# Designing a minibinder against a family 28 glycosyl transferase domain

The target was a glycosyl transferase family 28 C-terminal domain-containing protein from Enterobacteriaceae, possibly just one domain of the full protein. The binding site spread across several helices and a loop near the C-terminus, mixing aromatic and aliphatic side chains with polar ones.

Target sequence: MKILVTVGTTRFDKLIKQIASISALPHMANNFFMCQKANGLSNPETENYKEVEFIQSIENEYSHYDLVISHAGAGSIFSLLDHEKKIIIAPNLDRLDKHQSDIAKYMGEKEFAMICWYIEDLENLIINSSSFQPKKFELVRFFKNDEFIDHINNA

Starting binder sequence: MKTKEEIEKLVEEAREEAKEYFKGRKPVSDEDYDKLMDIVERFMRETGIELTLLEKFQFMKYLLSQ

Predicted complex (target, then binder):
């Protein structure tokens, strides 16, 4: 598998360190990992493990990967859903991002993504991702100002 | 219980708050998206309206529209 790992604009060293360790396992040698790590700590690069700080227009890169492992930032998750990617969400619970746990909970409960609540589970989630069948969702495509106001007033 | 007119006023206040914060730029950082979500969640508290996560994302998109 080709796997993209993204953390948004705030470093998430626990996630990146775990991915680097997983990439070095003998049974992971046929998987390629690209880690967008922001200003996080560097790990040694190998044939199957590469790092970058930022990826400009990262949504244009999604088609090159079979799996995306993402923090639970609202912008990142909305973009990934819009591109129908298979996702493991690893919420950054050690940061003051008050929204990440709510996003991860919703996405997991609806079976739109796999959720990595504990970093030590990540290897098993990657292995199991090949059999994961995410549920399909549709965004309401036609929110014009009047339609949105009417929707809210009827909620 | 808020009236339709009161809800519409609070929607416009949320939109004005987003416009003031972004001043024409697009959200790029996690903090930018957190700001949008904070605006949406305050609206939910003020109105008592419950929005799903997908509805919150759509409200964020509406707040950024011109």
């Amino acid at each position: 598998m080709k796997i993209l790992v993204t953390v948004g604009t705030t470093r998430f060293d626990k996630l990146i360190k775990q991915i680097a360790s997983i990439s070095a396992l003998p049974h992971m040698a046929n998987n390629f990992f690209m880690c967008q790590k922001a200003n996080g700590l560097s790990n040694p690069e190998t044939e199957n493990y590469k790092e970058v700080e930022f990826i400009q227009s990262i949504e244009n890169e999604y088609s090159h990967y079979d799996l995306v492992i993402s923090h639970a930032g609202a912008g990142s998750i909305f973009s990934l859903l819009d591109h129908e990617k298979k996702i493991i969400i690893a919420p950054n619970l050690d940061r003051l991002d008050k929204h990440q746990s709510d996003i991860a909970k919703y996405m997991g409960e609806k079976e739109f993504a796999m959720i990595c609540w504990y970093i030590e589970d990540l290897e098993n989630l990657i292995i199991n991702s090949s059999s994961f069948q995410p549920k399909k969702f549709e965004l309401v495509r036609f929110f014009k100002n009047d339609e949105f106001i009417d929707h809210i007033n009827n909620a | 219980m808020k009236t339709k007119e009161e809800i519409e006023k609070l929607v416009e206040e949320a939109r004005e708050e987003a416009k003031e914060y972004f001043k024409g730029r697009k959200p790029v950082s996690d903090e930018d998206y957190d700001k949008l979500m904070d605006i949406v969640e305050r609206f939910m508290r003020e109105t008592g309206i419950e929005l799903t996560l997908l509805e919150k994302f759509q409200f964020m998109k509406y707040l950024l529209s011109q």

All structures and binding effects here came from computation rather than measurement, so they are at best reasonable guesses.

The binder had 66 residues and three helices. Its first helix touched target Ile149 and Asn153, its second reached target Thr9, His71, Gly75 and His99, and its third lay against target residues including Phe78, Tyr106 and Phe148. Each candidate was made from the working design, meaning the best one found up to that point.

1. E55R reversed the charge of Glu55 in the binder's third helix, which hydrogen-bonded to target His151. Predicted binding was essentially unchanged, and the starting sequence remained the working design. Arginine kept that bond, touched target Ile152 and bonded to the backbone of target Asn154, but the extra contacts brought no evident benefit.

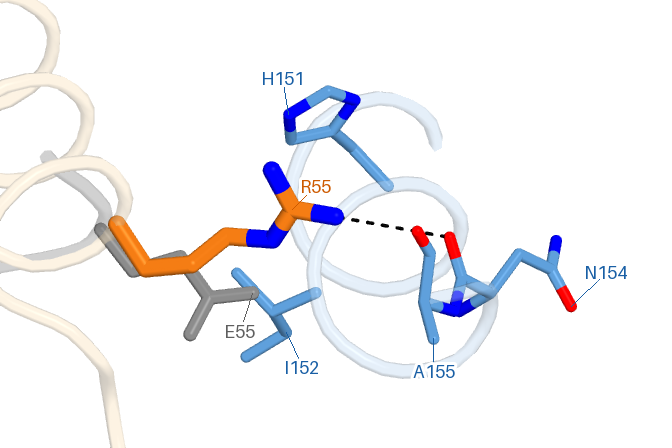
E55R beside target His151, Ile152 and Asn154, with the old side chain in gray, the new one in orange and target residues in blue. The close-ups each come from a single predicted structure, whose polar contacts are dashed; the discussion ignores those that don't recur across predictions.

2. D30P replaced Asp30 at the start of the binder's second helix, where it hydrogen-bonded to target Thr9 and His71. This candidate was predicted to bind more tightly and became the working design. The binder shifted, settling Pro30 against target Ile58, Gly75, Ser76 and Ser79. Proline fits well in the first turn of a helix, and its compact ring probably both steadied the backbone and suited this patch.

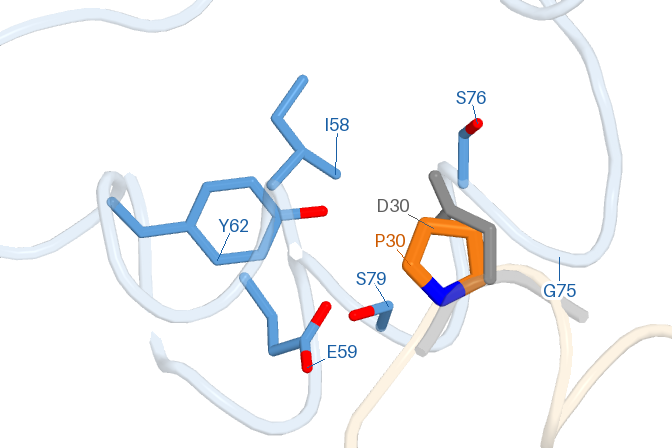
D30P near target Ile58, Gly75, Ser76 and Ser79, with the old binder laid onto the new pose.

3. M37F changed Met37 in the binder's second helix, which rested on target Phe78. Predicted binding was stronger, and the substitution was carried forward. Phe37 kept that contact while also reaching target Ala74, His99 and Ile103. A broad, rigid ring plausibly covered this largely hydrophobic surface better than flexible methionine.

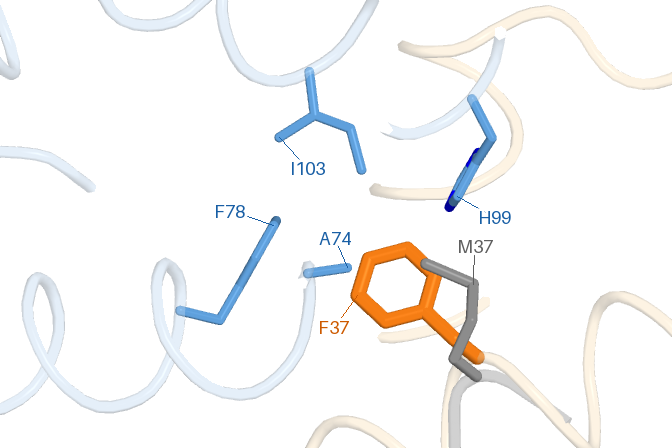
M37F among target Ala74, Phe78, His99 and Ile103.

4. E41I and F59L came together. Binder Glu41 only grazed target His99, while binder Phe59 lay against target Phe148. The pair strengthened predicted binding, and both entered the working design. Ile41 now packed against His99, and Leu59 kept the Phe148 contact. Isoleucine may have offered the histidine ring a better nonpolar surface, although this candidate alone could not separate the two effects.

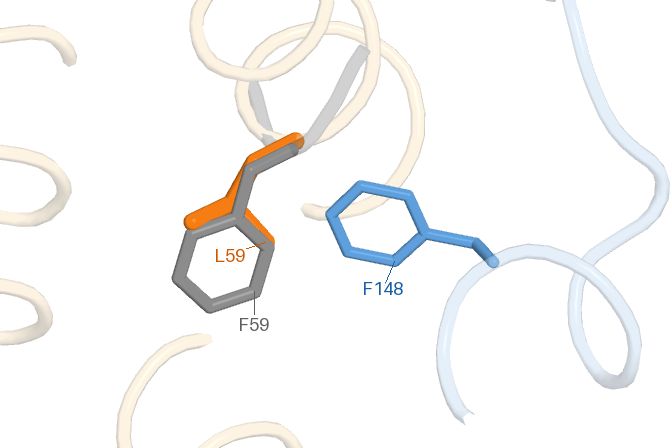
F59L next to target Phe148.

5. P30N put asparagine in place of binder Pro30, which sat against target Ile58, Ser76 and Ser79. Predicted binding was much weaker, so proline stayed. The binder could no longer be placed reliably on the target, suggesting that the ring's shape or rigidity helped to position the whole interface.

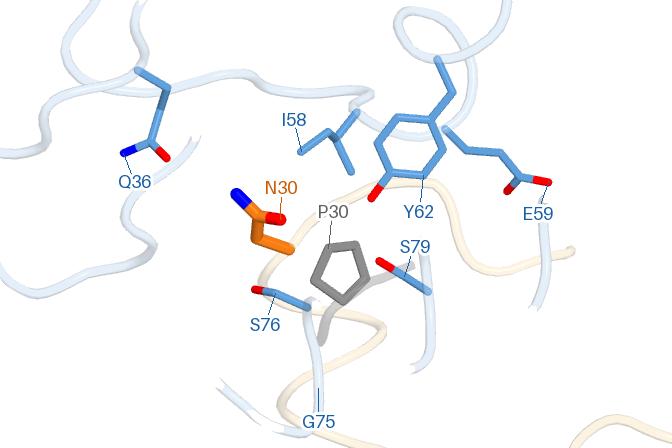
P30N with target Ile58, Glu59, Ser76 and Ser79.

6. P30D restored the original aspartate at the binder's contact with target Ile58, Ser76 and Ser79. The candidate was predicted to bind far more weakly and was dropped. No dependable binding arrangement emerged. Aspartate had been workable in the starting design, so the later substitutions may have depended on the orientation that came with proline.

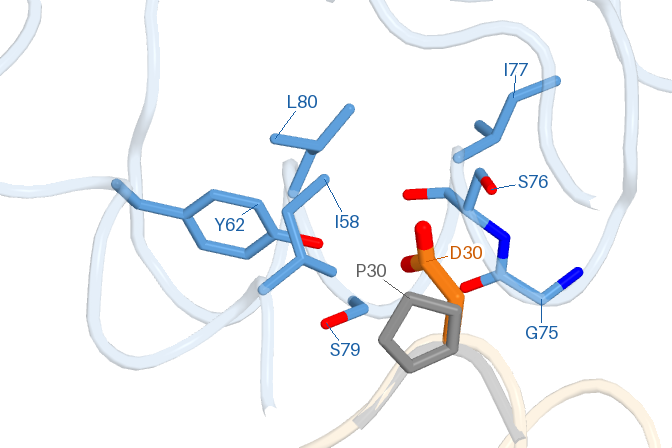
P30D overlaid on the earlier pose, near target Ile58, Ser76 and Ser79.

7. P30Y brought a large aromatic side chain to the spot where binder Pro30 met target Ile58 and the two serines. Predicted binding weakened sharply, and the working design stood. Tyr30 touched target Thr6 and Ile58 in a shifted pose, and binder Val28 traded its backbone hydrogen bond to target Ser79 for one to Ile58. Tyrosine was probably too bulky to sit where proline had.

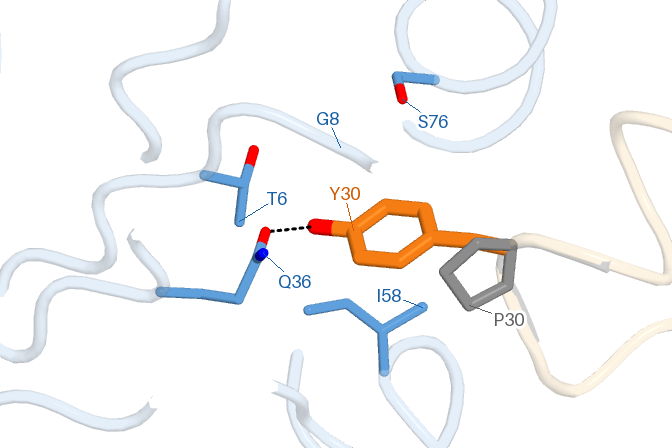
P30Y near target Thr6, Ile58 and Ser76, with the old binder laid onto the new pose.

8. P30S exchanged the same binder proline, still against target Ile58, Ser76 and Ser79, for a small polar residue. Much weaker predicted binding ruled it out. The binder's placement became uncertain, which suggested that small size alone could not stand in for the ring.

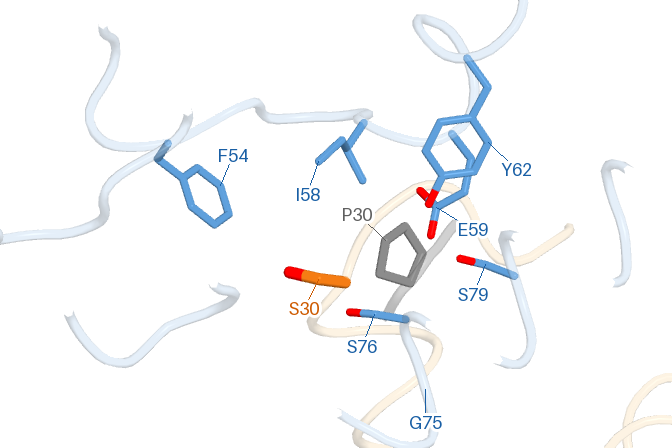
P30S with target Ile58, Gly75, Ser76 and Ser79.

9. L36I altered Leu36 in the binder's second helix, a residue with no consistent target contact. Predicted binding stayed about the same, and leucine was retained. Ile36 did not engage the target either, as seemed reasonable for a conservative swap outside the interface.

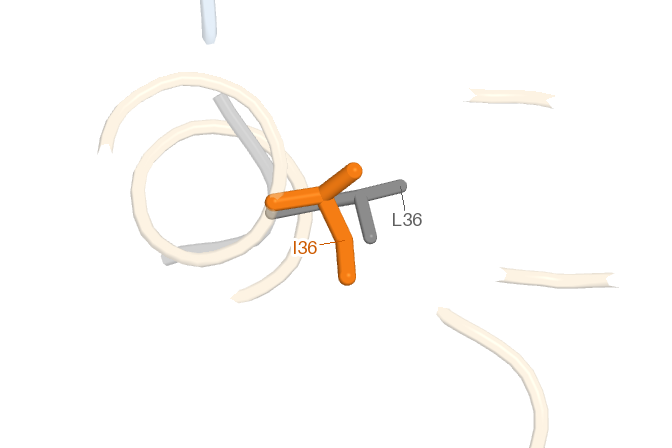
L36I, with no target residue close enough to be drawn.

10. Y33K and Q58A changed two binder helices at once. Tyr33 lay against target Gly75, Phe78 and Ser79 and hydrogen-bonded to target Asp82. Gln58 touched target Arg141, Phe142, Phe143 and Phe148 and bonded to the Phe143 backbone. The candidate was predicted to bind much more weakly, and neither substitution was kept. It had no trustworthy pose, and losing the aromatic packing, the glutamine's contacts or both could have been responsible.

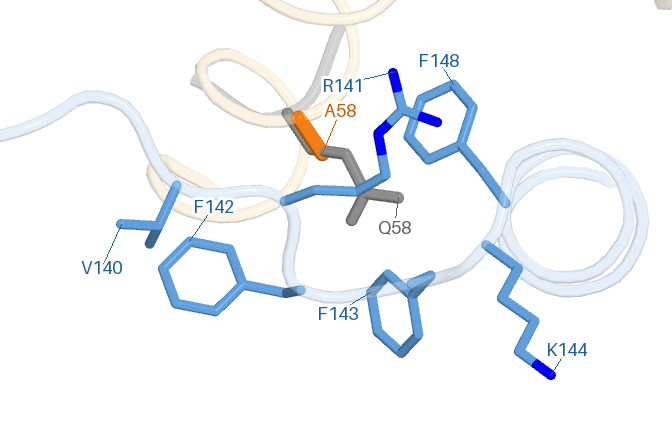
Q58A overlaid on the earlier pose, near target Arg141, Phe142, Phe143 and Phe148.

11. S29N replaced binder Ser29, the loop residue just before the second helix, which touched target Glu59. Predicted binding was far weaker, so serine remained. The complex was too uncertain to interpret, and the old contact hardly explained so large an effect. Serine may have capped the helix or shaped the turn in a way that asparagine could not match here.

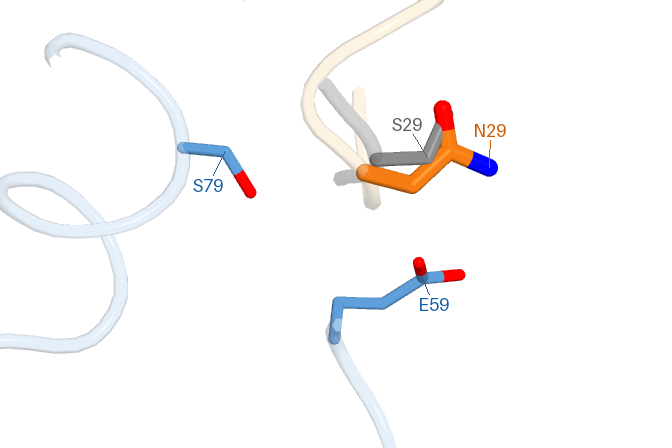
S29N overlaid on the earlier pose, beside target Glu59 and Ser79.

12. P30E placed glutamate where binder Pro30 contacted target Ile58, Ser76 and Ser79. This candidate was set aside with much weaker predicted binding. No clear docking position was found. Besides freeing the backbone, the substitution presumably brought a charge to a patch with little to compensate for burying it.

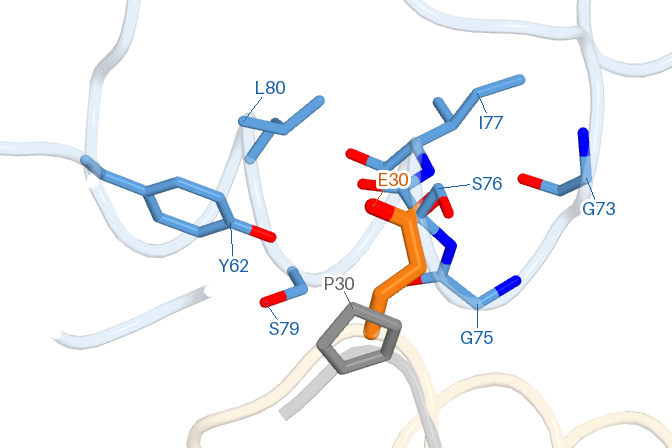
P30E overlaid on the earlier pose, near target Tyr62, Ser76 and Ser79.

13. L59F returned phenylalanine to binder position 59, where leucine touched target Phe148. There was no appreciable change in predicted binding, and Leu59 stayed. Phe59 met the same target ring. Since either residue served, the gain in candidate 4 most likely came from E41I.

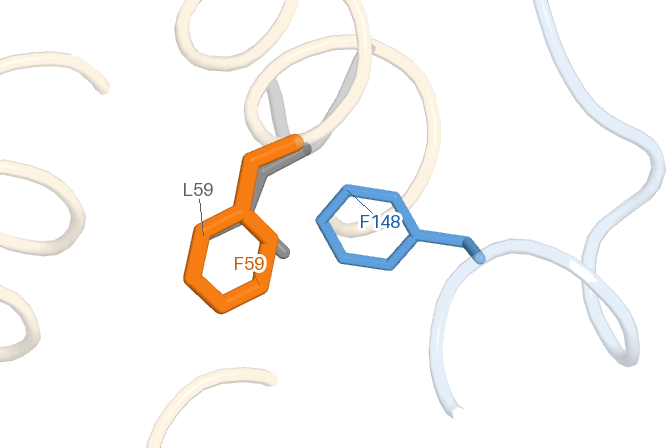
L59F next to target Phe148.

14. P30T tried a branched polar residue at the binder proline's contact with target Ile58, Ser76 and Ser79. It was predicted to bind far more weakly and was discarded. The binder moved, leaving Thr30 just brushing target Glu59, and its first helix lost contacts with target Asp150 and Asn153. Branching apparently reproduced neither the fit nor the backbone restraint of proline.

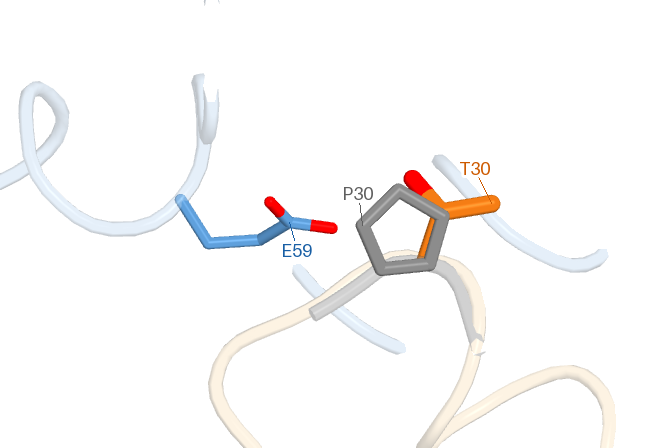
P30T near target Glu59, with the old binder laid onto the new pose.

15. Y62F removed the hydroxyl from Tyr62 in the binder's third helix, which leaned on target Asn145. Predicted binding held level, and the working design kept tyrosine. Phe62 made the same contact, so the hydroxyl seemed to contribute little.

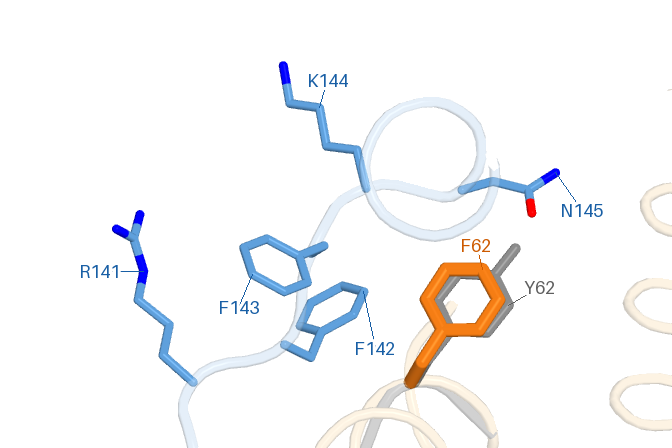
Y62F with target Phe143, Lys144 and Asn145.

16. P30N was combined with L54I. Binder Pro30 touched target Ile58, Ser76 and Ser79, and binder Leu54 touched target Tyr106 and Phe142. Predicted binding was much weaker, and the pair was rejected. The binder had no reliable placement, but P30N alone had already done that, so the effect of L54I could not be read.

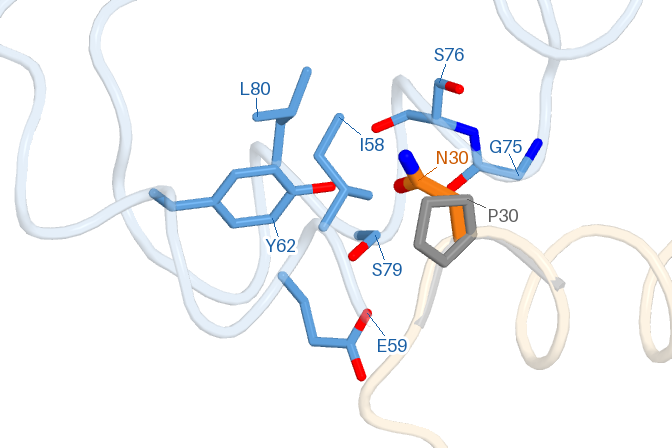
P30N overlaid on the earlier pose, near target Ile58, Ser76 and Ser79.

17. Q58A and K61R both fell in the binder's third helix. Gln58 contacted target Arg141 through Phe143 as well as Phe148, with a hydrogen bond to the Phe143 backbone, while Lys61 rested on target Leu139. The candidate was predicted to bind more tightly and became the working design. Ala58 lost the hydrogen bond but still touched Phe143 and Phe148, and Arg61 lay against target Arg141 despite their like charges. Elsewhere, binder Phe37 regained target Phe78 and binder Ser65 bonded to target Asn145. Small, helix-favoring alanine may have let the helix settle better, but the contacts did not clearly explain the gain, and neither substitution was tested alone. The tolerance of Q58A here did point to Y33K as the likelier problem in candidate 10.

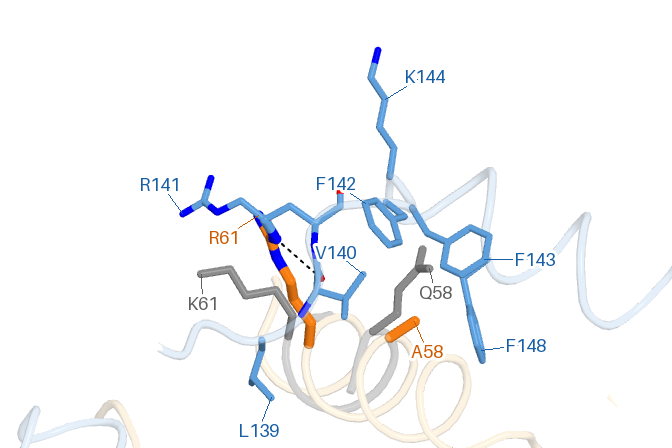
Q58A and K61R with target Leu139, Arg141, Phe143 and Phe148.

18. P30N and L54I were applied to the updated working design, in which binder Pro30 still met target Ile58, Ser76 and Ser79, and binder Leu54 touched target Tyr106. Predicted binding was far weaker, and neither was adopted. The pose was again unresolved, suggesting that the revised third helix could not make up for losing proline.

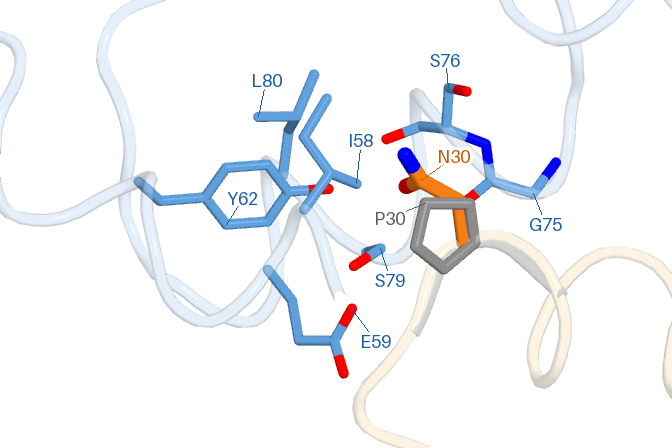
P30N overlaid on the earlier pose, beside target Ile58, Gly75, Ser76 and Ser79.

The best design overall was candidate 17, carrying D30P, M37F, E41I, Q58A, F59L and K61R. It was predicted to bind much more tightly than the starting binder, and its interface was modelled with confidence.

Final binder sequence: MKTKEEIEKLVEEAREEAKEYFKGRKPVSPEDYDKLFDIVIRFMRETGIELTLLEKFALMRYLLSQ

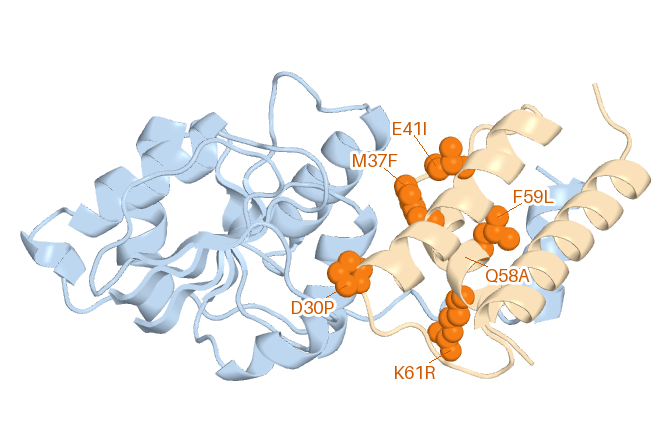
The final complex, with the target in pale blue, the binder in pale orange and side chains that differ from the start as orange spheres.

Against this target, the predictions most clearly favored proline at binder position 30, seated on target Ile58, Ser76 and Ser79 and preceded by binder Ser29. Along the second helix, they favored phenylalanine at 37 to span target Ala74, Phe78, His99 and Ile103, and probably isoleucine at 41 against His99. Binder Tyr33, which combined packing on target Phe78 with a hydrogen bond to target Asp82, also looked worth preserving.

The binder's third helix supplied a mostly hydrophobic face. Its Leu53, Leu54, Phe57 and Met60 covered the surface around target Phe78, Tyr106 and Leu139, though none was varied alone. Binder Ala58 and Arg61 were favored as a pair. There was room for leucine or phenylalanine at 59, tyrosine or phenylalanine at 62, and, at least in the starting design, glutamate or arginine at 55. The predictions argued against polar, acidic or bulky replacements for Pro30, asparagine at 29 and probably lysine at 33. Overall, they appeared to reward close fit and a well-set backbone more than side-chain hydrogen bonds for their own sake.